User: What is the target, and where does the binder sit?

Model: It is a Roadblock/LAMTOR2 domain-containing protein. The site spans a helical face and a neighbouring strand edge. All structures and outcomes here are computed, not measured.

User: Here are the sequences.

Target: MSTALDLITRVRGVRGAMLVSADDGIVIAEQLMEGIKGGAVAALAASLAGRLRRAMEAAGTGTSVFWHLQAEQGALLVVPDGNSSVAGGGGILVVAVAEPDVNIGLVRLELLRVAETVV

Starting minibinder: MEDEIEEELDKRLGEIAKEAIKTGNDEEFLIYLLVGAMKDLFPDIDDDEEIEKLVKKIIKKYKIKLYID

The two are predicted to dock like this:
């Protein structure tokens, strides 16, 4: 688990990476720079992922494979679990926290790679 | 009756989500999601209008945008 997170954290500009339980926002694994509140990040990511999933299901557009919040001070990047057959409607989120100028495409690629590994 | 209300709310959420996906970075959808997340994370706050006001301020202050792939 921590070795898989190395793929994400070695990208320039990434401050941390996490595996988060989608159902309850509990941190499963983390590699975070000091000062990052992993519990708060995980809870936010899980809440947003769940609400986004429900909105997209209601829209009939399927599910997102990747989304991110971009802010002046940083970015939160998430690959939600695409396996909707899991009881309880959730799975594992792969989450990164990064500098605002991080290469989004590269982080997306590494998050997706990790998501394939943990399924 | 509650089922009918919830079903209508789901329809409206679906319409909002479709518009956000179509236009990309829809601020109204972002506000909706962040208000919901704030309620999830801080259930003791029961003033919906105050939460929405705070979320709008935070989005503007930090120039927060949501990108969905």
């Amino acid at each position: 688990m921590s070795t898989a997170l190395d793929l994400i954290t070695r990208v320039r500009g990434v401050r941390g990476a996490m595996l988060v339980s989608a159902d309850d926002g509990i941190v499963i694994a983390e590699q975070l720079m000091e000062g990052i509140k992993g519990g708060a990040v995980a809870a936010l990511a899980a809440s947003l992922a769940g609400r986004l999933r429900r909105a997209m299901e209601a829209a009939g557009t399927g599910t997102s494979v990747f989304w991110h919040l971009q802010a002046e001070q940083g970015a939160l990047l998430v690959v939600p679990d695409g396996n909707s057959s899991v009881a309880g409607g959730g799975g594992i989120l792969v989450v990164a926290v990064a500098e605002p100028d991080v290469n989004i495409g590269l982080v997306r690629l590494e998050l997706l790679r990790v998501a394939e590994t943990v399924v | 009756m509650e089922d009918e209300i919830e079903e209508e709310l789901d329809k409206r959420l679906g319409e909002i989500a479709k518009e956000a996906i179509k236009t990309g970075n829809d601020e109204e959808f972002l506000i909706y999601l962040l208000v919901g997340a704030m309620k999830d994370l801080f259930p003791d706050i029961d003033d919906d209008e105050e939460i929405e006001k705070l979320v709008k301020k935070i989005i503007k202050k930090y120039k927060i945008k949501l990108y969905i792939d």

What does I21→L with L66→D do to binding?

Model: It greatly weakens predicted binding. Originally, I21 in the binder's first helix rests against target M56 and T61, and L66 in its strand meets target L69. The variant has no reliable pose, so its contacts are unknown, though burying aspartate beside leucine would plausibly be costly.

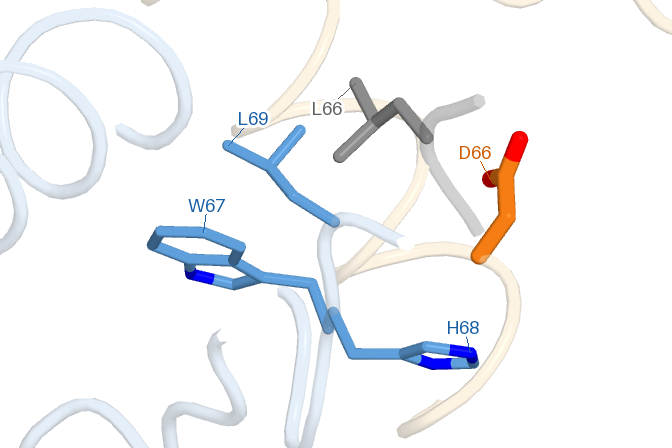
L66→D overlaid on the earlier pose near target W67, H68 and L69, with the old side chain gray, the new orange and the target blue. In every panel, a dashed line is a polar contact in that particular model; the text goes by what most predictions agree on, which may be fewer bonds.

User: Does L33→V with L66→I make the binder stick better?

Model: No, predicted binding worsens. I66 still meets target L69, but in the second helix, V33 only grazes target L48 and R51, whereas leucine lay against R51 and L52. Valine may be too short.

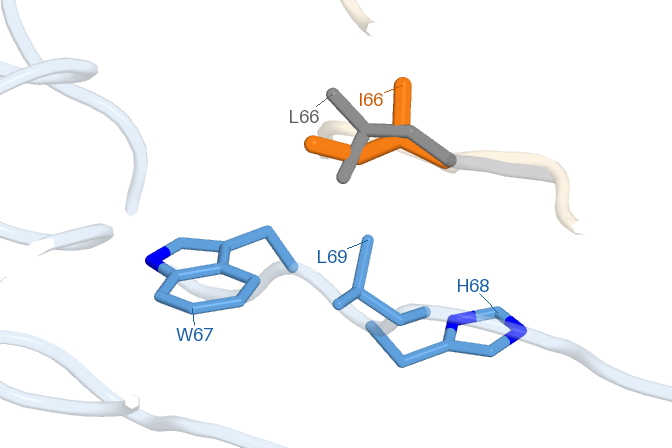
L66→I beside target W67, H68 and L69.

User: Predict the consequence of L41→E with Y62→K.

Model: Probably weaker engagement. Glutamate hardly reaches target A43 and L44, a nonpolar patch that L41 covered. In the third helix, K62 keeps the backbone hydrogen bond to target E72 but loses the ring's contact with Q73. Either loss could matter.

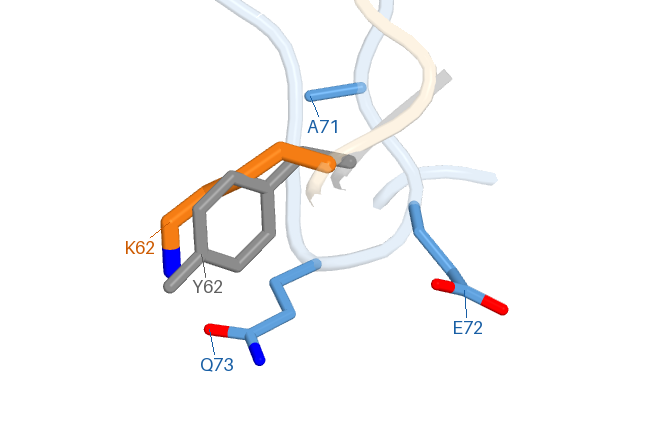
Y62→K beside target A71, E72 and Q73.

User: Is F29→L with Y62→F predicted to improve on the starting design?

Model: Yes, and it becomes the current lead, carrying both mutations forward. F62 keeps tyrosine's contacts, while the smaller L29 draws back from target L52 and A55. Binder L13, Y32 and I64 gain contact with target A58, R51 and L69 respectively, so the binder may settle more snugly overall.

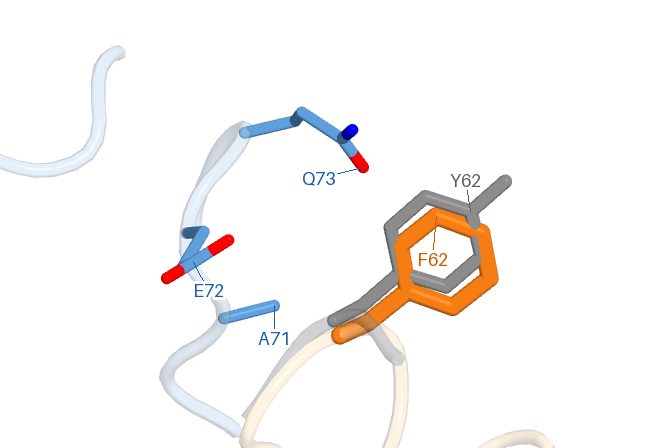
Y62→F beside target A71, E72 and Q73.

User: Might K63→E with K65→F bind more poorly?

Model: Yes, much poorer binding is expected. Binder K63's salt bridge to target E72 disappears, and glutamate could repel that residue. The backbone pairing also slips: position 63 now bonds to target Q70, and position 65 moves from Q70 to H68.

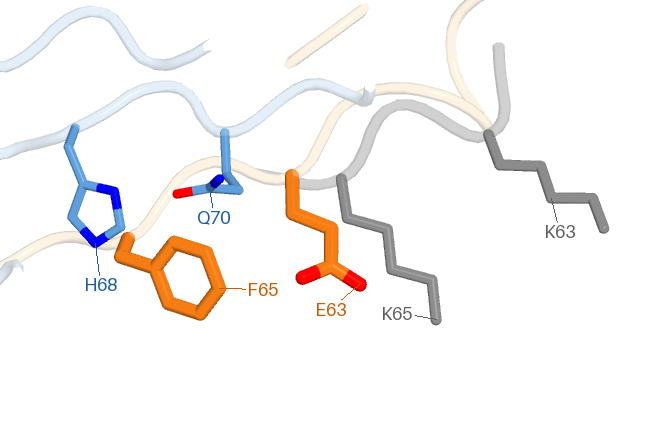
K65→F and K63→E near target H68 and Q70, with the old binder overlaid on the new pose.

User: What does F62→Y with K65→N do?

Model: Nothing notable; predicted binding holds steady, and the lead is unchanged. Tyrosine keeps the contacts with target E72 and Q73. Position 65 bonds to target Q70 through its backbone, which asparagine does equally well.

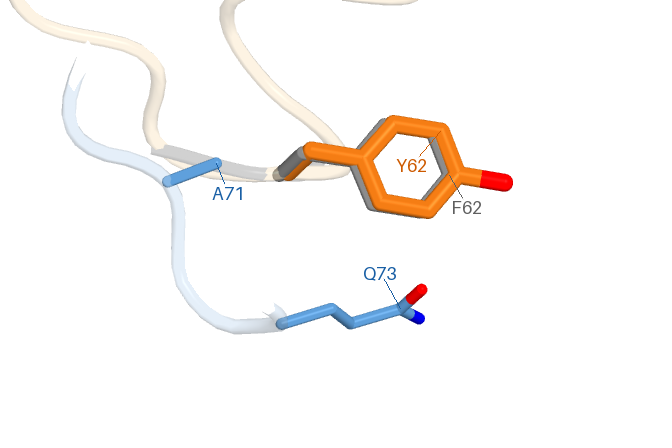
F62→Y beside target A71 and Q73.

User: Does L34→V with I64→V improve binding?

Model: No, the prediction is worse. Position 34 only brushes target L48 either way, but shortening binder loop residue I64 loosens its contact with target L69. Binder L13 and Y32 also lose contacts, suggesting a slacker fit.

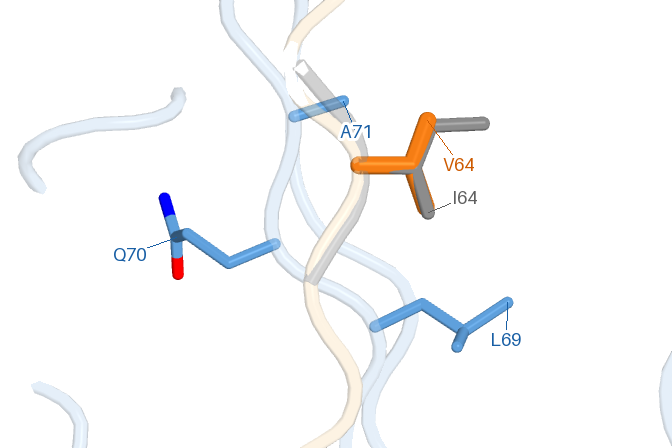
I64→V beside target L69, Q70 and A71.

User: What should follow from I21→T with I64→Y?

Model: Probably weaker engagement. The smaller, polar T21 largely gives up isoleucine's contact with target T61. Y64 reaches target A71 as well as L69, but binder L66 loses L69, perhaps displaced by the ring.

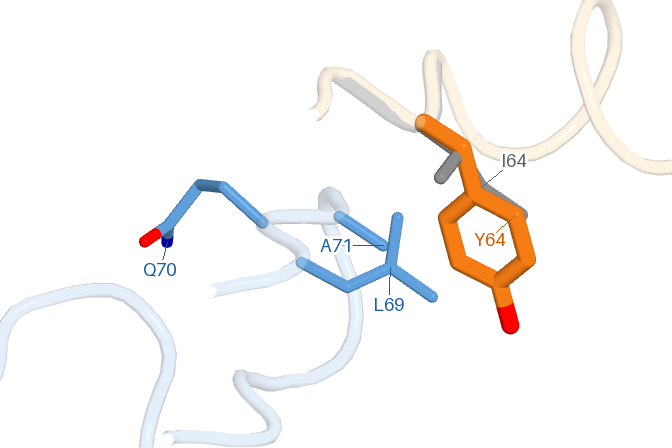
I64→Y beside target L69, Q70 and A71.

User: Is L29→F with K65→E predicted to beat the current lead?

Model: No, it falls behind. F29 restores close contact with target L52 and A55, and E65 keeps the backbone bond to Q70, but binder Y32 leaves target R51. The ring may hinder seating, or the added negative charge may be unfavorable near target E72.

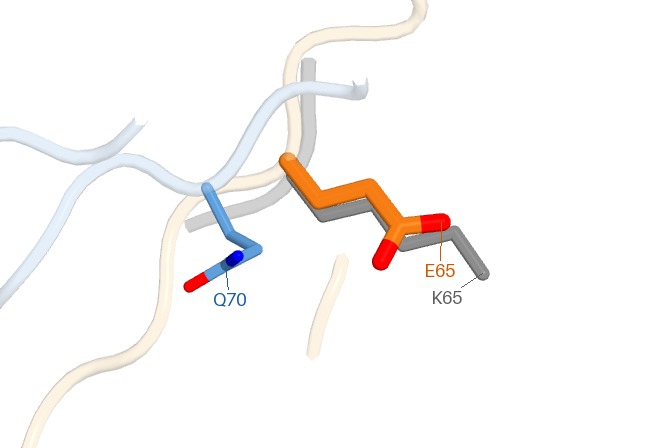
K65→E beside target Q70.

User: Might F62→Y with D69→F bind more poorly?

Model: Yes, poorer binding is expected. Y62 keeps its contacts. At the binder's tip, F69 adds backbone bonds to target S64 and V65 but forfeits aspartate's salt bridge to R108. Since Y62 was tolerated earlier, the lost charge is the likelier cause.

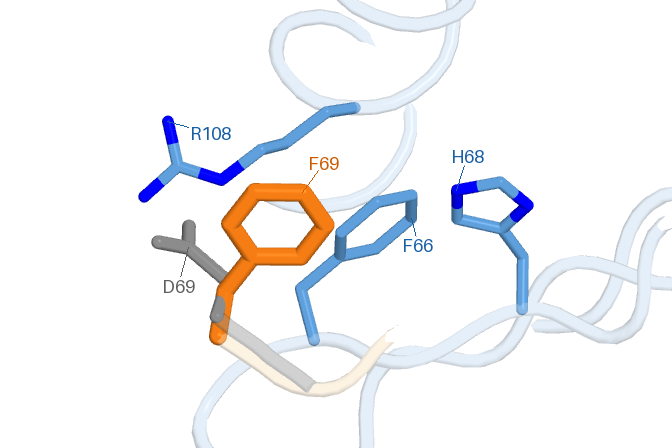
D69→F beside target F66, H68 and R108.

User: What does L33→Q with I68→L do?

Model: It sharply weakens predicted binding. Q33 still lies against target R51 and L52, but brings a polar amide to a greasy spot. Binder strand residue 68 trades target M56 for L52 and W67, and binder D40 loses its snug contact with target S47. Both polarity and shape could contribute.

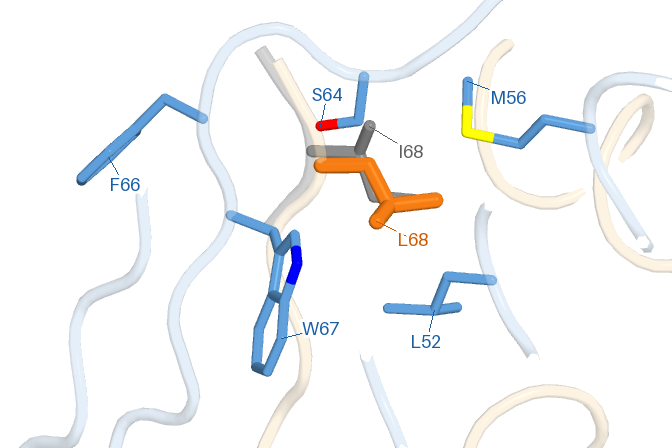
I68→L among target L52, M56, S64, F66 and W67.

User: Does D10→N with F62→V make the binder stick better?

Model: No, predicted binding worsens. Position 10 stays at the fringe, while V62 leaves target E72 and Q73 for L69. The strand pairing slips again, breaking binder K63's salt bridge to target E72. The ring may help keep the strand aligned.

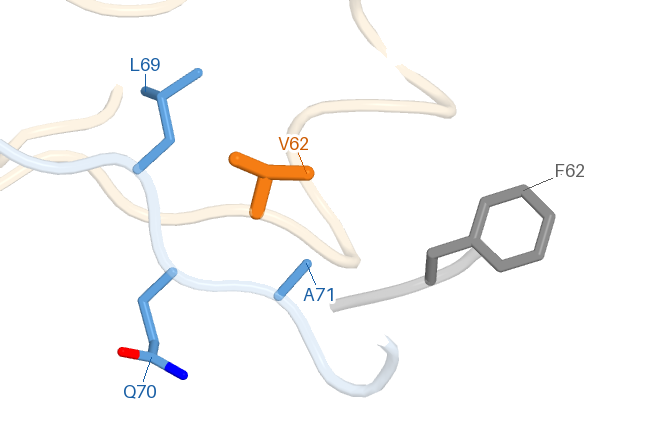
F62→V near target L69, Q70 and A71, with the old binder overlaid on the new pose.

User: Predict the consequence of L13→Y with L30→Y.

Model: Probably far weaker engagement. Binder L13 touched target R54, A55 and A58, whereas tyrosine keeps only A55. Y30 loses leucine's faint contact with target L69. The rings may be too bulky, despite new salt bridges from binder E6 and D10 to target R54.

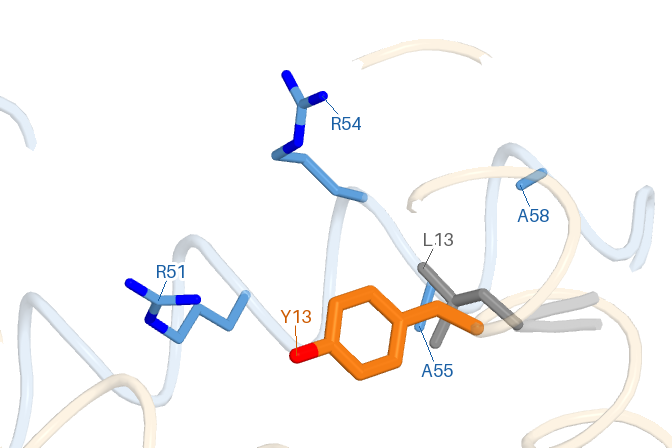
L13→Y beside target R51, R54, A55 and A58.

User: Is D10→G with F62→Y predicted to be an improvement?

Model: No, a step backward. The mutated positions' contacts hardly change and offer no explanation. Glycine may destabilize the first helix, which would fit binder L13 losing target A58.

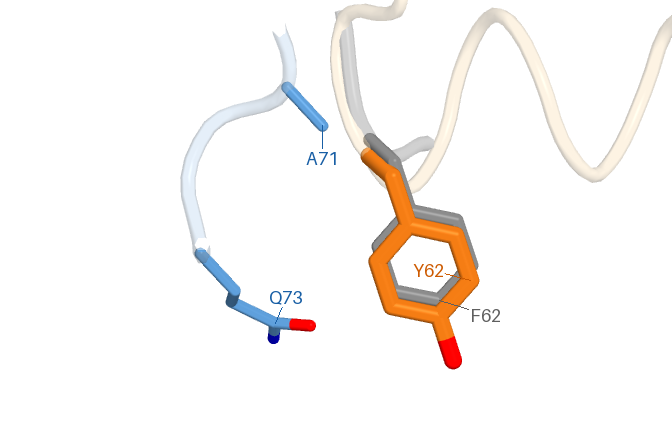
F62→Y beside target A71 and Q73.

User: Might G14→A with I21→V bind more poorly?

Model: No, it should bind better, and both mutations enter the current lead. I21 touched target T61, whereas V21 nestles among A55, M56, A59 and T61. A14 has no lasting target contact, where glycine skimmed A58 and A59, but may stabilize the helix. Binder L13 and A17 lose contacts, while K18 reaches target A58, K22 reaches A59, and D10 forms a salt bridge with R51. Neither mutation can take sole credit.

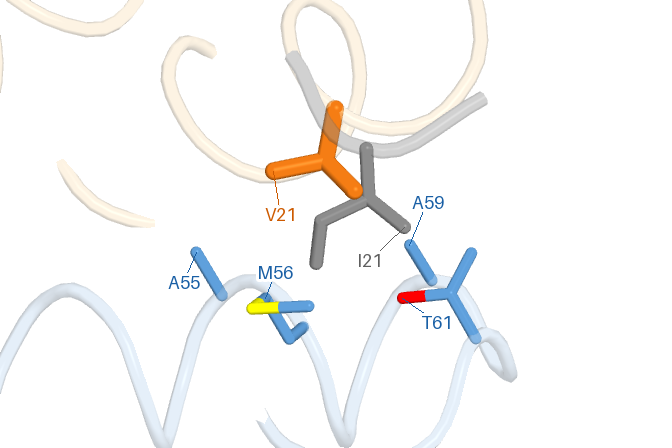
I21→V among target A55, M56, A59 and T61, with the old binder overlaid on the new pose.

User: What does L29→F with D69→N do?

Model: It greatly weakens predicted binding. N69 reduces the salt bridge with target R108 to a hydrogen bond. F29 presses against target L52 and A55, while binder V21 loses A55 and M56, so the ring may prop the first helix away.

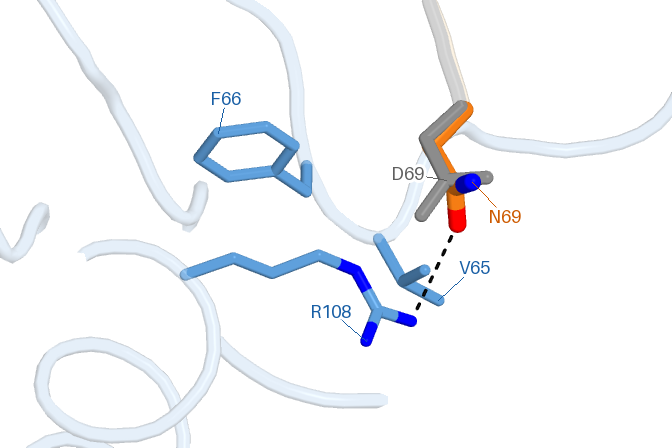
D69→N beside target V65, F66 and R108.

User: Does L29→M with Y67→H improve binding?

Model: No, the prediction is far worse. M29, like leucine, only skims target L52. Binder H67 keeps its backbone bond and contact with target H68, but the smaller ring misses Q70. Binder V21 again loses target A55 and M56, which may add to the cost.

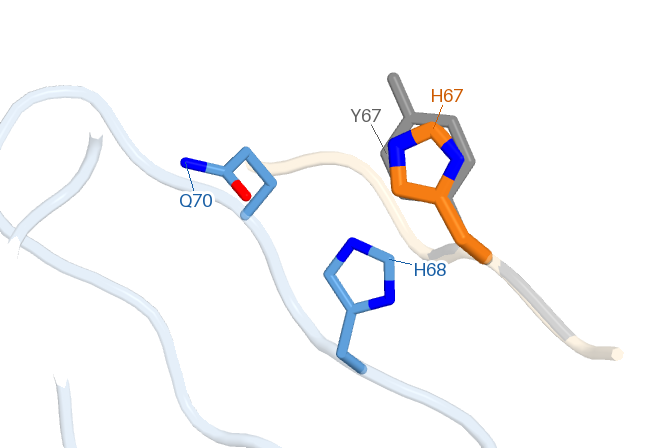
Y67→H beside target H68 and Q70.

User: What should follow from A17→S with V21→I?

Model: Probably much weaker engagement. S17, like alanine, makes only glancing contact near target A55, and serine favors helices less. I21 keeps target M56 and T61 but loses A55 and A59. The contacts gained by binder D10, K18 and K22 vanish too, suggesting the helix shifts.

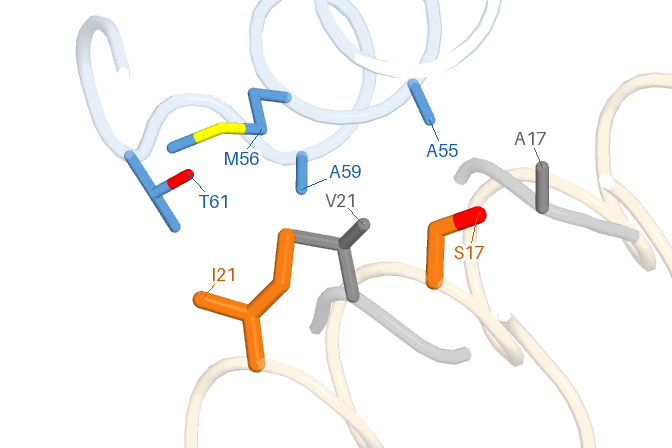
V21→I and A17→S among target A55, M56, A59 and T61.

User: Which design is best overall?

Model: The one carrying G14→A, I21→V, F29→L and Y62→F. It is predicted to bind far better than the start, with a confidently modelled interface.

Final sequence: MEDEIEEELDKRLAEIAKEAVKTGNDEELLIYLLVGAMKDLFPDIDDDEEIEKLVKKIIKKFKIKLYID

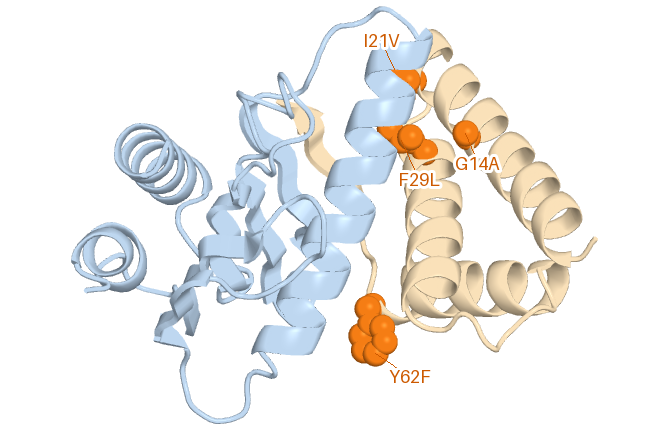
The final complex, with the target pale blue, the binder pale orange and side chains differing from the start as orange spheres.

User: What does this target want from a binder?

Model: Mutations always came in pairs, so individual preferences are inferences. On the helical face, the predictions favor compact nonpolar side chains: binder V21 among target A55, M56, A59 and T61, L33 against R51 and L52, and L41 over A43 and L44, with leucine at binder position 29. Binder D10 and D40 supply negative charge for target R51.

Along the strand edge, they favor backbone pairing from target F66 to E72. That goes with an aromatic ring at binder position 62, I64 and L66 against target L69, Y67 across H68 and Q70, and I68 against L52 and M56. Salt bridges flank the pairing, from binder K63 to target E72 and binder D69 to target R108.

The predictions argue against removing those charges, putting polar groups on the nonpolar patches, crowding binder positions 13 and 30 with rings, or disturbing the strand's alignment.